The target is a bacterial sulfurtransferase of the TusA family. Its sequence is MSSPGETTLDTRGLLCPQPIIDLASALGQLAVGEEILILSDDMAFELDLRAWCAGTGHELLDLTSEGPVYRARVRKQARG

The site combines a loop (Gly13 to Pro17), a helix running from Gln18 to Gly28, a second helix from Ala44 to Thr56, and the loop residues His58 and Arg79.

The binder is an antibody Fv, initially without a reliable pose on the target. Its chains are VH: EVQLVESGGGVVQPGGSLRLSCVASGFTVSSSQMNWVRQAPGKGLEWVAFVWFEVDDEYYAESVRGRFTISRDDSKNTVFLQMDSLRPEDTAIYYCAKRVIVRGPRNSSLYLAHWGQGTLVTVSS VL: QSALTQPASVSGSPGQSITISCTGTSSDVRGLRFVSWYRQHPGEAPKAIIFDASKRPSGISNRFSGSKFGNTASLTISGLQAEDEADYYCAADILGIRWLFGGGTKVTVL

Predicted starting complex, target first:
């Protein structure tokens, strides 16, 4: 359950690289410091998300899974 | 028809600066994902930089990070590559290229679909 | 060193088929997902000929085909012709952030 004012992005049913592309687009609409909750059931999602956050500098706050579904919270960071 | 035309190359001494231009037609650079790719004489292709202006995403190869900067002029539909602190190893033909996303039912594929003809940068040793 | 390894050269006779390999050499190249191939004639810009491992952009001859298995992608040129003499590069997109190119393969038509 997302917090009030938190953006939720549901990418279940999509395969790499589409969840990461959609995350990048959604983060582009947010201010620095704002957070997004992303859902994915792509088997590569955890590895892709960790690599993407390391490469972009956006902060991976939390990543959990229940069955095939990943839930991740990402905070937009300034490019720098 | 998509077209890309690079310009601004030339001969410069080490430590010098150049600004390359990539004039686009057939699409809007401000809503596109653009790349710079270079090729040293007799060598292979090397990715240099990526920008997605609409969402303020930009990335640089480690070899140029901190020295090269991408910008744009929307009124002229043009992408720039500002190259500072140039080194002899930056000598290359510089291409701009447009990334295309081909969407499928559950996935997308990416490739560099459109390329300009390039502009030569020579950094004298 | 490139993270994508290609042979330096491949040759064939007119009418024959040749295959160029592209093998990922580091963990950063996750199984060559979404590999693409580019042809470059001398003095010209690269031109995309294969994307997503096996798909051809509009206008590319069906003599060009691509495949992948494991961490190796392959480009096959059938019915080899003189105009196929060029340099060929494979490339991998890294999560939409950056691109890795192979070292290139010179194709010679004997």
């Amino acid at each position: 359950m997302s917090s009030p004012g938190e953006t939720t992005l549901d990418t279940r049913g999509l395969l790499c690289p589409q969840p990461i592309i959609d995350l990048a687009s959604a983060l582009g609409q947010l201010a620095v410091g704002e957070e997004i909750l992303i859902l994915s059931d792509d088997m590569a999602f955890e590895l892709d998300l960790r690599a993407w956050c390391a490469g972009t500098g956006h902060e991976l706050l939390d990543l959990t899974s229940e069955g095939p579904v990943y839930r991740a919270r990402v905070r937009k960071q300034a490019r720098g | 028809e998509v077209q890309l035309v690079e310009s601004g190359g030339g001969v410069v001494q080490p430590g010098g600066s150049l600004r390359l231009s990539c004039v686009a037609s057939g699409f809007t650079v401000s809503s596109s994902q653009m790349n710079w790719v270079r090729q040293a004489p007799g060598k292979g292709l090397e990715w240099v930089a990526f920008v997605w202006f609409e969402v303020d995403d930009e990335y640089y190869a480690e070899s140029v990070r901190g020295r090269f900067t991408i910008s744009r002029d929307d009124s002229k539909n043009t992408v720039f590559l500002q190259m500072d602190s140039l080194r002899p190893e930056d000598t290359a033909i510089y291409y701009c290229a447009k990334r295309v996303i081909v969407r499928g039912p559950r996935n997308s594929s990416l490739y560099l679909a459109h390329w300009g003809q390039g502009t030569l940068v020579t950094v004298s040793s | 060193q490139s993270a994508l390894t290609q042979p330096a050269s491949v040759s064939g006779s007119p009418g024959q088929s040749i295959t160029i390999s592209c093998t990922g050499t580091s963990s950063d190249v996750r199984g060559l997902r979404f590999v693409s191939w580019y042809r470059q004639h001398p003095g010209e810009a690269p031109k995309a000929i294969i994307f997503d491992a096996s798909k051809r952009p509009s206008g590319i001859s069906n003599r060009f085909s691509g495949s992948k298995f494991g961490n190796t992608a392959s480009l096959t040129i059938s019915g080899l012709q003189a105009e196929d003499e060029a340099d060929y590069y494979c490339a991998a997109d890294i999560l939409g952030i950056r691109w890795l190119f192979g070292g290139g393969t010179k194709v010679t038509v004997l």

Binder residues are marked HC (heavy chain) or LC (light chain), and unmarked residues are the target's. Numbering is sequential along each chain. Every structure and outcome here is a computed prediction, not a laboratory measurement. Each trial mutates the parent sequence, meaning the best design so far.

## Trial 1

The mutations are HC p.Leu110Tyr, LC p.Phe34Trp and LC p.Leu95Ile, at positions with no established contacts. As modeled, they appear to impair binding. The pose stays uncertain, so contacts offer no explanation.

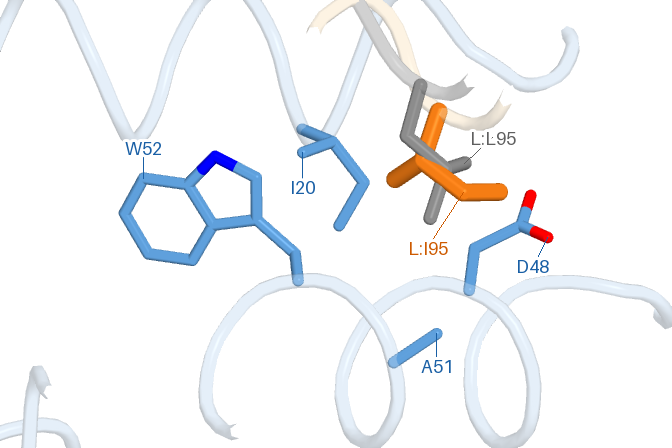
LC p.Leu95Ile is shown with Ile20, Asp48 and Trp52, with old side chains gray, new ones orange and target residues blue in all close-ups. Each close-up shows one of several predicted models, with close polar atoms joined by dashes; the text goes by what most predictions agree on, which may be fewer bonds.

## Trial 2

HC p.Asp57Ile, p.Tyr59Phe and p.Leu110Phe also replace residues without known partners. The predicted complex seems more loosely bound. The added hydrophobicity brings no dependable pose.

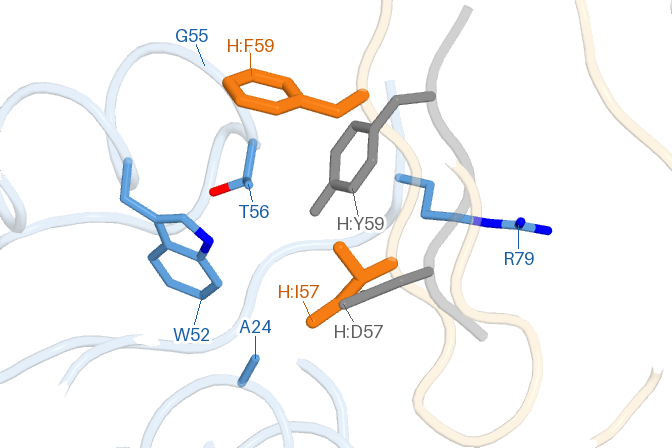
HC p.Tyr59Phe and p.Asp57Ile are shown with Trp52, Thr56 and Arg79.

## Trial 3

HC p.Trp52Gln and p.Tyr59Glu alter CDR-H2, while HC p.Asn107Ser and p.Ser108Tyr alter CDR-H3, all without prior contacts to go on. Predicted binding suffers. The placement is still unresolved, as is the cause.

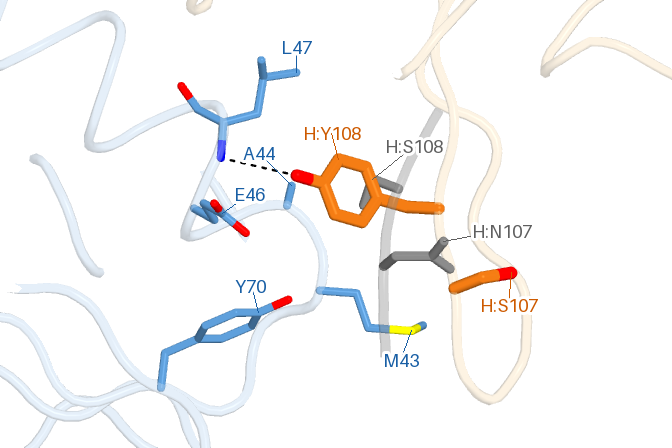
HC p.Ser108Tyr and p.Asn107Ser are shown with Met43, Ala44 and Leu47, the old binder superposed on the new pose.

## Trial 4

HC p.Arg103Met and p.Ser108Gly accompany LC p.Leu95Asn and p.Ile97Val, again at positions with no assigned partners. The variant is predicted to bind less favorably than the parent sequence. No trustworthy interface emerges to explain why.

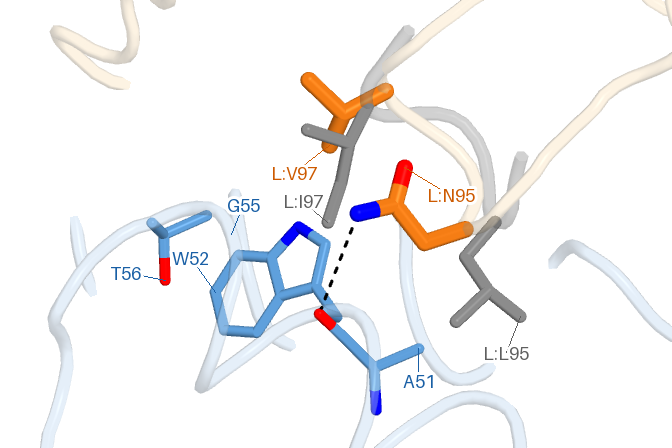
LC p.Leu95Asn and p.Ile97Val are shown with Ala51, Trp52 and Thr56, the old binder overlaid on the new pose.

## Trial 5

LC p.Arg33Val and p.Phe34Val shrink two CDR-L1 residues whose contacts are unknown. Once they are introduced, the binder is predicted to be neither appreciably tighter nor weaker. A pose does appear, with LC Val33 grazing Cys16 and LC Val34 against Pro17, but this small patch seems insufficient. The starting design remains the parent sequence.

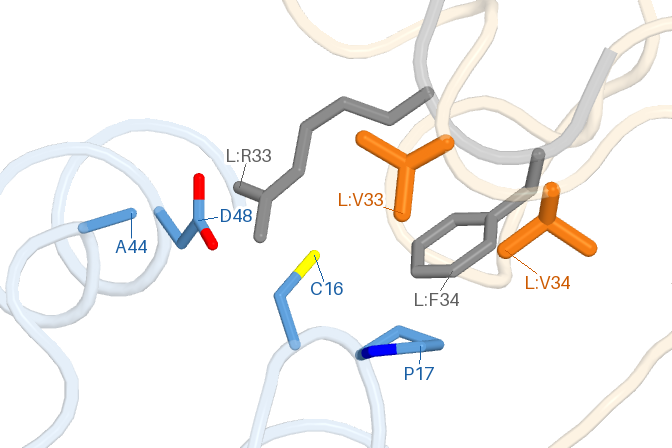
LC p.Phe34Val and p.Arg33Val are shown with Cys16, Pro17 and Asp48.

## Trial 6

HC p.Asp57Glu lengthens an acid and HC p.Ser108Ala removes a hydroxyl, neither with defined contacts beforehand. The pair raises predicted affinity and is carried forward. HC Glu57 rests against His58 and hydrogen-bonds to it, while HC Ala108 brushes Pro17, Gln18 and Ile21. The acid's longer reach and alanine's fit to a largely nonpolar surface may both help.

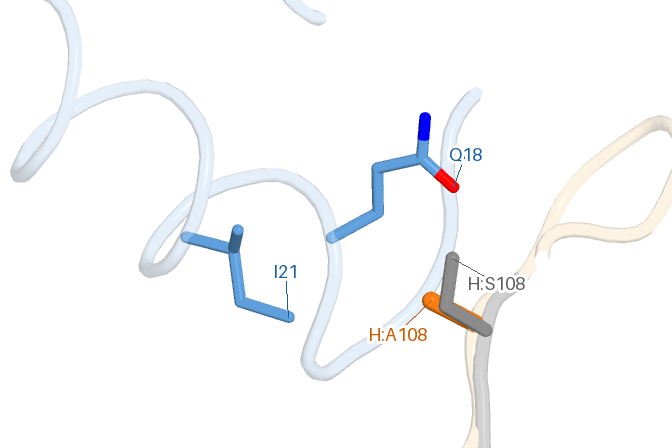
HC p.Ser108Ala is shown with Gln18 and Ile21.

## Trial 7

HC p.Glu57Trp, p.Tyr59Arg and p.Leu110Phe replace residues that contact His58, Thr56 and Ile21, respectively. As modeled, they appear to impair binding. The pose becomes unreliable, possibly because of added bulk or the lost hydrogen bond to His58.

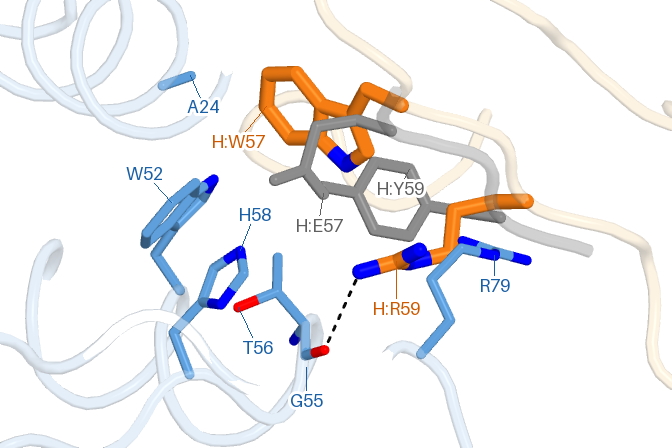
HC p.Glu57Trp and p.Tyr59Arg are shown with Thr56, His58 and Arg79.

## Trial 8

LC p.Arg33Met replaces a residue skimming Cys16, and LC p.Phe34Val removes a ring lying against Cys16 and Pro17. The predicted complex seems about as tightly bound, and the parent sequence stands. LC Met33 finds no lasting partner, but LC Val34 still covers Pro17, which may be the more useful contact.

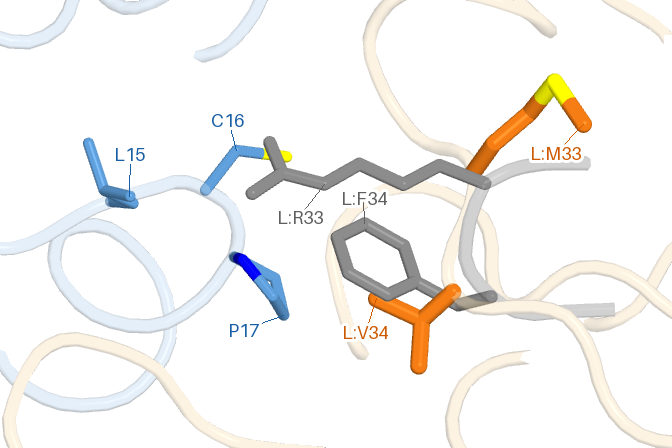
LC p.Phe34Val and p.Arg33Met are shown with Leu15, Cys16 and Pro17.

## Trial 9

HC p.Glu57Leu removes the acid bonded to His58, and LC p.Gly96Leu adds a side chain where there is no steady contact. Predicted binding improves, and both mutations are kept.

HC Leu57 sits against Thr56, and LC Leu96 nestles among Pro17, Ile20 and Ile21. Covering that hydrophobic patch plausibly outweighs the lost hydrogen bond, though neither mutation is tested alone. Meanwhile HC Trp52 and HC Val55 leave Ser25, and HC Leu110 leaves Ile21.

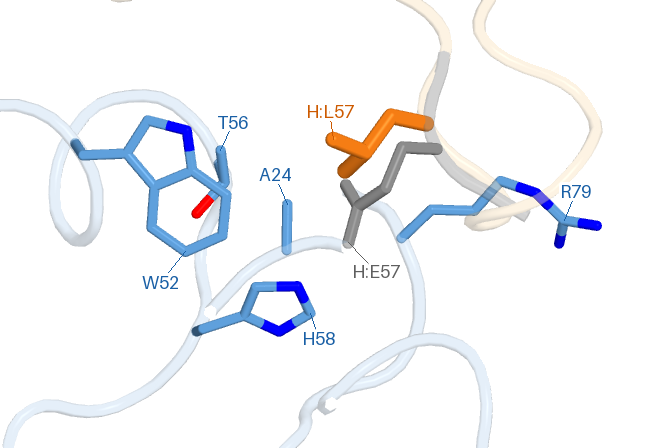
HC p.Glu57Leu is shown with Thr56, His58 and Arg79.

## Trial 10

HC p.Leu57Asn, p.Glu58Arg and p.Ile101Leu change residues touching Thr56, Arg79 and Ile21, respectively, the second through a salt bridge. LC p.Arg33Pro replaces a residue that contacts Cys16 and pairs with Asp48. This variant is predicted to bind less favorably than the parent sequence.

HC Asn57 and HC Arg58 only graze Arg79, HC Leu101 keeps Ile21, and LC Pro33 disengages. LC Leu96 loses Pro17, although LC Leu95 gains Asp48 and LC Ile97 gains Trp52. Losing both salt bridges and placing a positive charge beside Arg79 are likely costs.

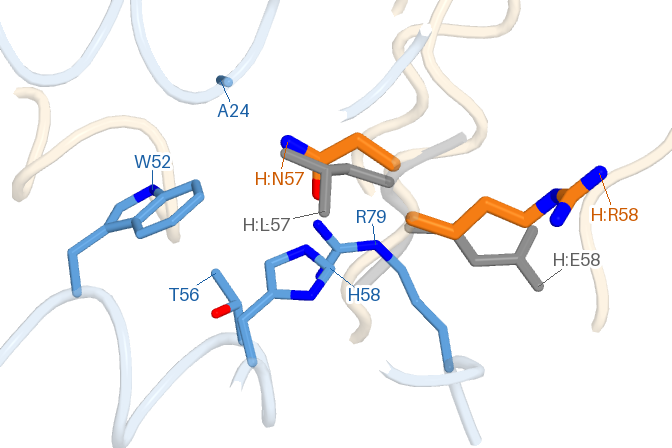
HC p.Leu57Asn and p.Glu58Arg are shown with Thr56, His58 and Arg79.

## Trial 11

HC p.Val55Gln alters a contact with Ala24, and HC p.Gly104Asp a position without steady partners. HC p.Arg106Ser replaces a residue that lies against Leu15 and hydrogen-bonds to the backbones of Gly13 and Leu15. LC p.Arg33Phe replaces the partner of Cys16 and Asp48.

With these introduced, the binder is predicted to be far weaker. No dependable pose survives. Removing two engaged arginines may be responsible, as may putting a polar group against Ala24 or stiffening CDR-H3 by replacing its glycine.

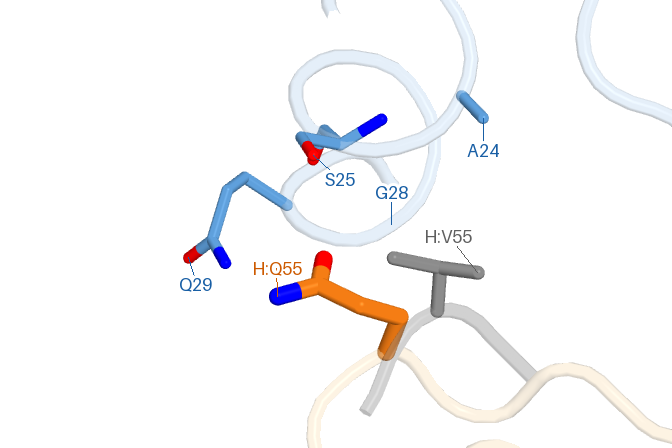
HC p.Val55Gln is shown with Ala24, Ser25 and Gly28.

## Trial 12

HC p.Leu57Glu changes the residue against Thr56. HC p.Tyr59Ile removes a ring that covers Gly55 and Thr56 and hydrogen-bonds to the latter's backbone. LC p.Leu95Ile reshapes a contact with Ala51. Together they raise predicted affinity, giving a new parent sequence.

HC Glu57 keeps Thr56 and regains the His58 hydrogen bond, while HC Ile59 only brushes Gly55 and Thr56. LC Ile95 meets Ile20 and Asp48, LC Phe34 gains Cys16, and LC Ile97 gains Trp52. Better packing across both helices may offset the packing lost between HC Arg106 and Leu15 and between LC Leu96 and Pro17. LC p.Leu95Ile also featured in trial 1, so a set's outcome need not describe each member.

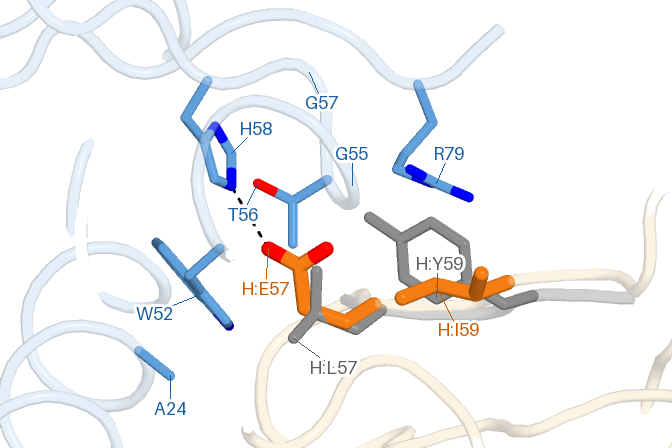
HC p.Leu57Glu and p.Tyr59Ile are shown with Gly55, Thr56 and His58.

## Trial 13

HC p.Glu58Val, p.Ile101Tyr and p.Ala108Met replace residues that skim Arg79, rest on Ile21 and rest on Pro17, respectively. LC p.Arg33Tyr replaces the arginine at Cys16 and Asp48. As modeled, the set appears to impair binding.

HC Val58 makes a backbone hydrogen bond to Arg79, HC Tyr101 keeps Ile21, and HC Met108 merely grazes Pro17 and Gln18. LC Tyr33 retains Cys16 but cannot form the salt bridge, and HC Arg103 loses a hydrogen bond to Gln18. Those polar losses, or crowding in CDR-H3, could explain the decline.

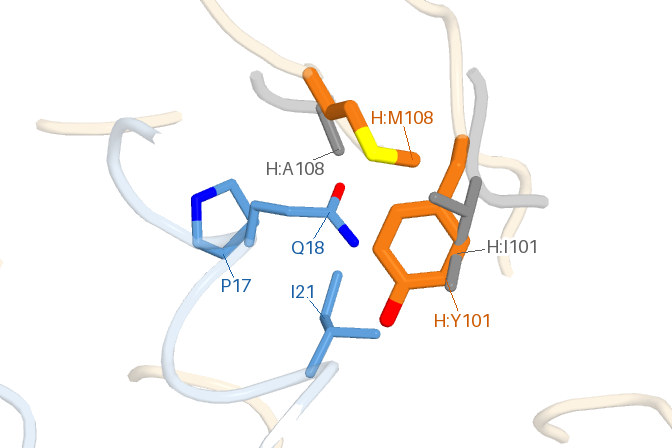
HC p.Ala108Met and p.Ile101Tyr are shown with Pro17, Gln18 and Ile21.

## Trial 14

HC p.Glu58Gln neutralizes a residue in light contact with Arg79. HC p.Met34Leu, HC p.Arg99Gln and LC p.Gly31Arg change positions with no lasting contacts. The predicted complex seems more tightly bound, and all four are retained.

HC Gln58 settles against Arg79, and LC Arg31 just reaches Leu47 and Asp48, where its charge may be welcome. HC Leu34 and HC Gln99 still lack partners, so any contribution from them is probably indirect.

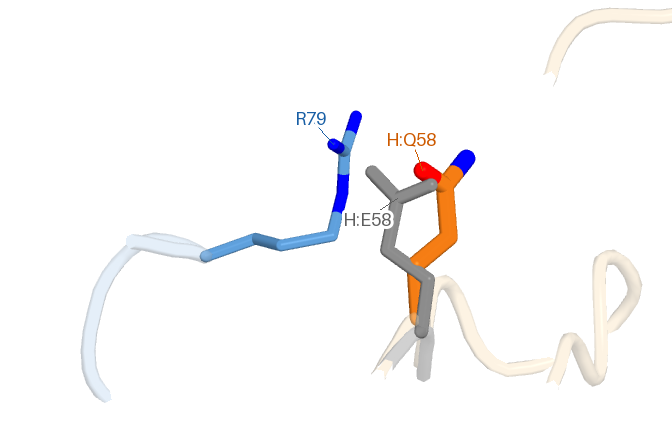
HC p.Glu58Gln is shown with Arg79.

## Trial 15

HC p.Gln58Glu restores the acid against Arg79, and HC p.Arg103Gln replaces a residue brushing Gln18 and Ile21. Predicted binding is essentially unaffected, so the parent sequence stays. HC Glu58 forms a salt bridge with Arg79, while HC Gln103 grazes only Gln18. The bridge may add little once the cost of shedding water is paid, or the two mutations may cancel.

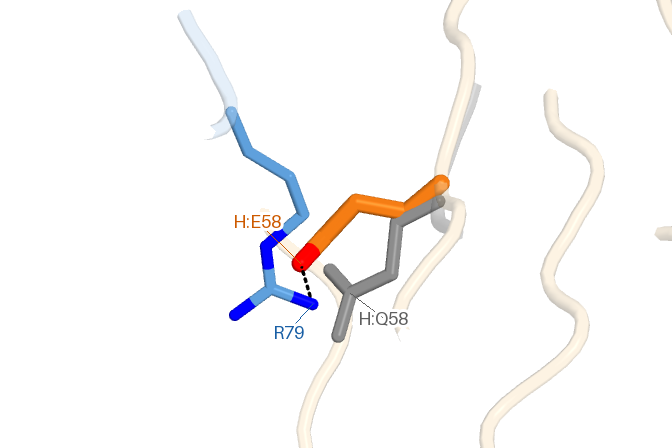
HC p.Gln58Glu is shown with Arg79.

## What the predictions favor

The best design comes from trial 14 and is predicted to bind far better than the start, with moderate confidence in its interface. Its chains are VH: EVQLVESGGGVVQPGGSLRLSCVASGFTVSSSQLNWVRQAPGKGLEWVAFVWFEVDEQIYAESVRGRFTISRDDSKNTVFLQMDSLRPEDTAIYYCAKQVIVRGPRNASLYLAHWGQGTLVTVSS VL: QSALTQPASVSGSPGQSITISCTGTSSDVRRLRFVSWYRQHPGEAPKAIIFDASKRPSGISNRFSGSKFGNTASLTISGLQAEDEADYYCAADIILIRWLFGGGTKVTVL

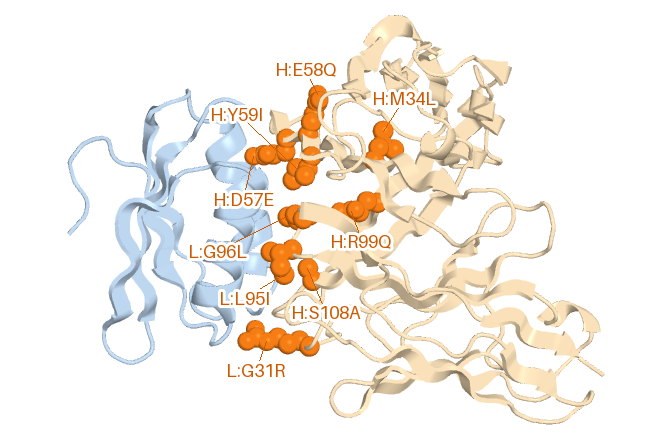
The final complex is shown with the target pale blue, the binder pale orange and side chains differing from the start as orange spheres.

The predictions favor a hydrophobic center spanning both helices. LC Ile95, LC Leu96 and HC Ile101 together cover Ile20 and Ile21, and LC Ile97 lies against Ala51, Trp52 and Gly55. HC Trp52 and HC Val55 cover Ala24. LC Phe34 meets Cys16 and Pro17, though valine is tolerated there in early designs.

Around the rim, they favor polar partners. HC Glu57 bonds to His58, HC Asp56 pairs with Arg79, and either glutamine or glutamate at HC 58 can sit beside that arginine. HC Arg106 and HC Asn107 hold Leu15 through a backbone hydrogen bond and packing, respectively.

Changes to avoid, with the caveat that all occur in combinations, include a positive charge facing Arg79, tryptophan at HC 57, and bulky residues at HC 101 and HC 108. Replacing HC Arg106 also looks risky, as does replacing LC Arg33 when it pairs with Asp48.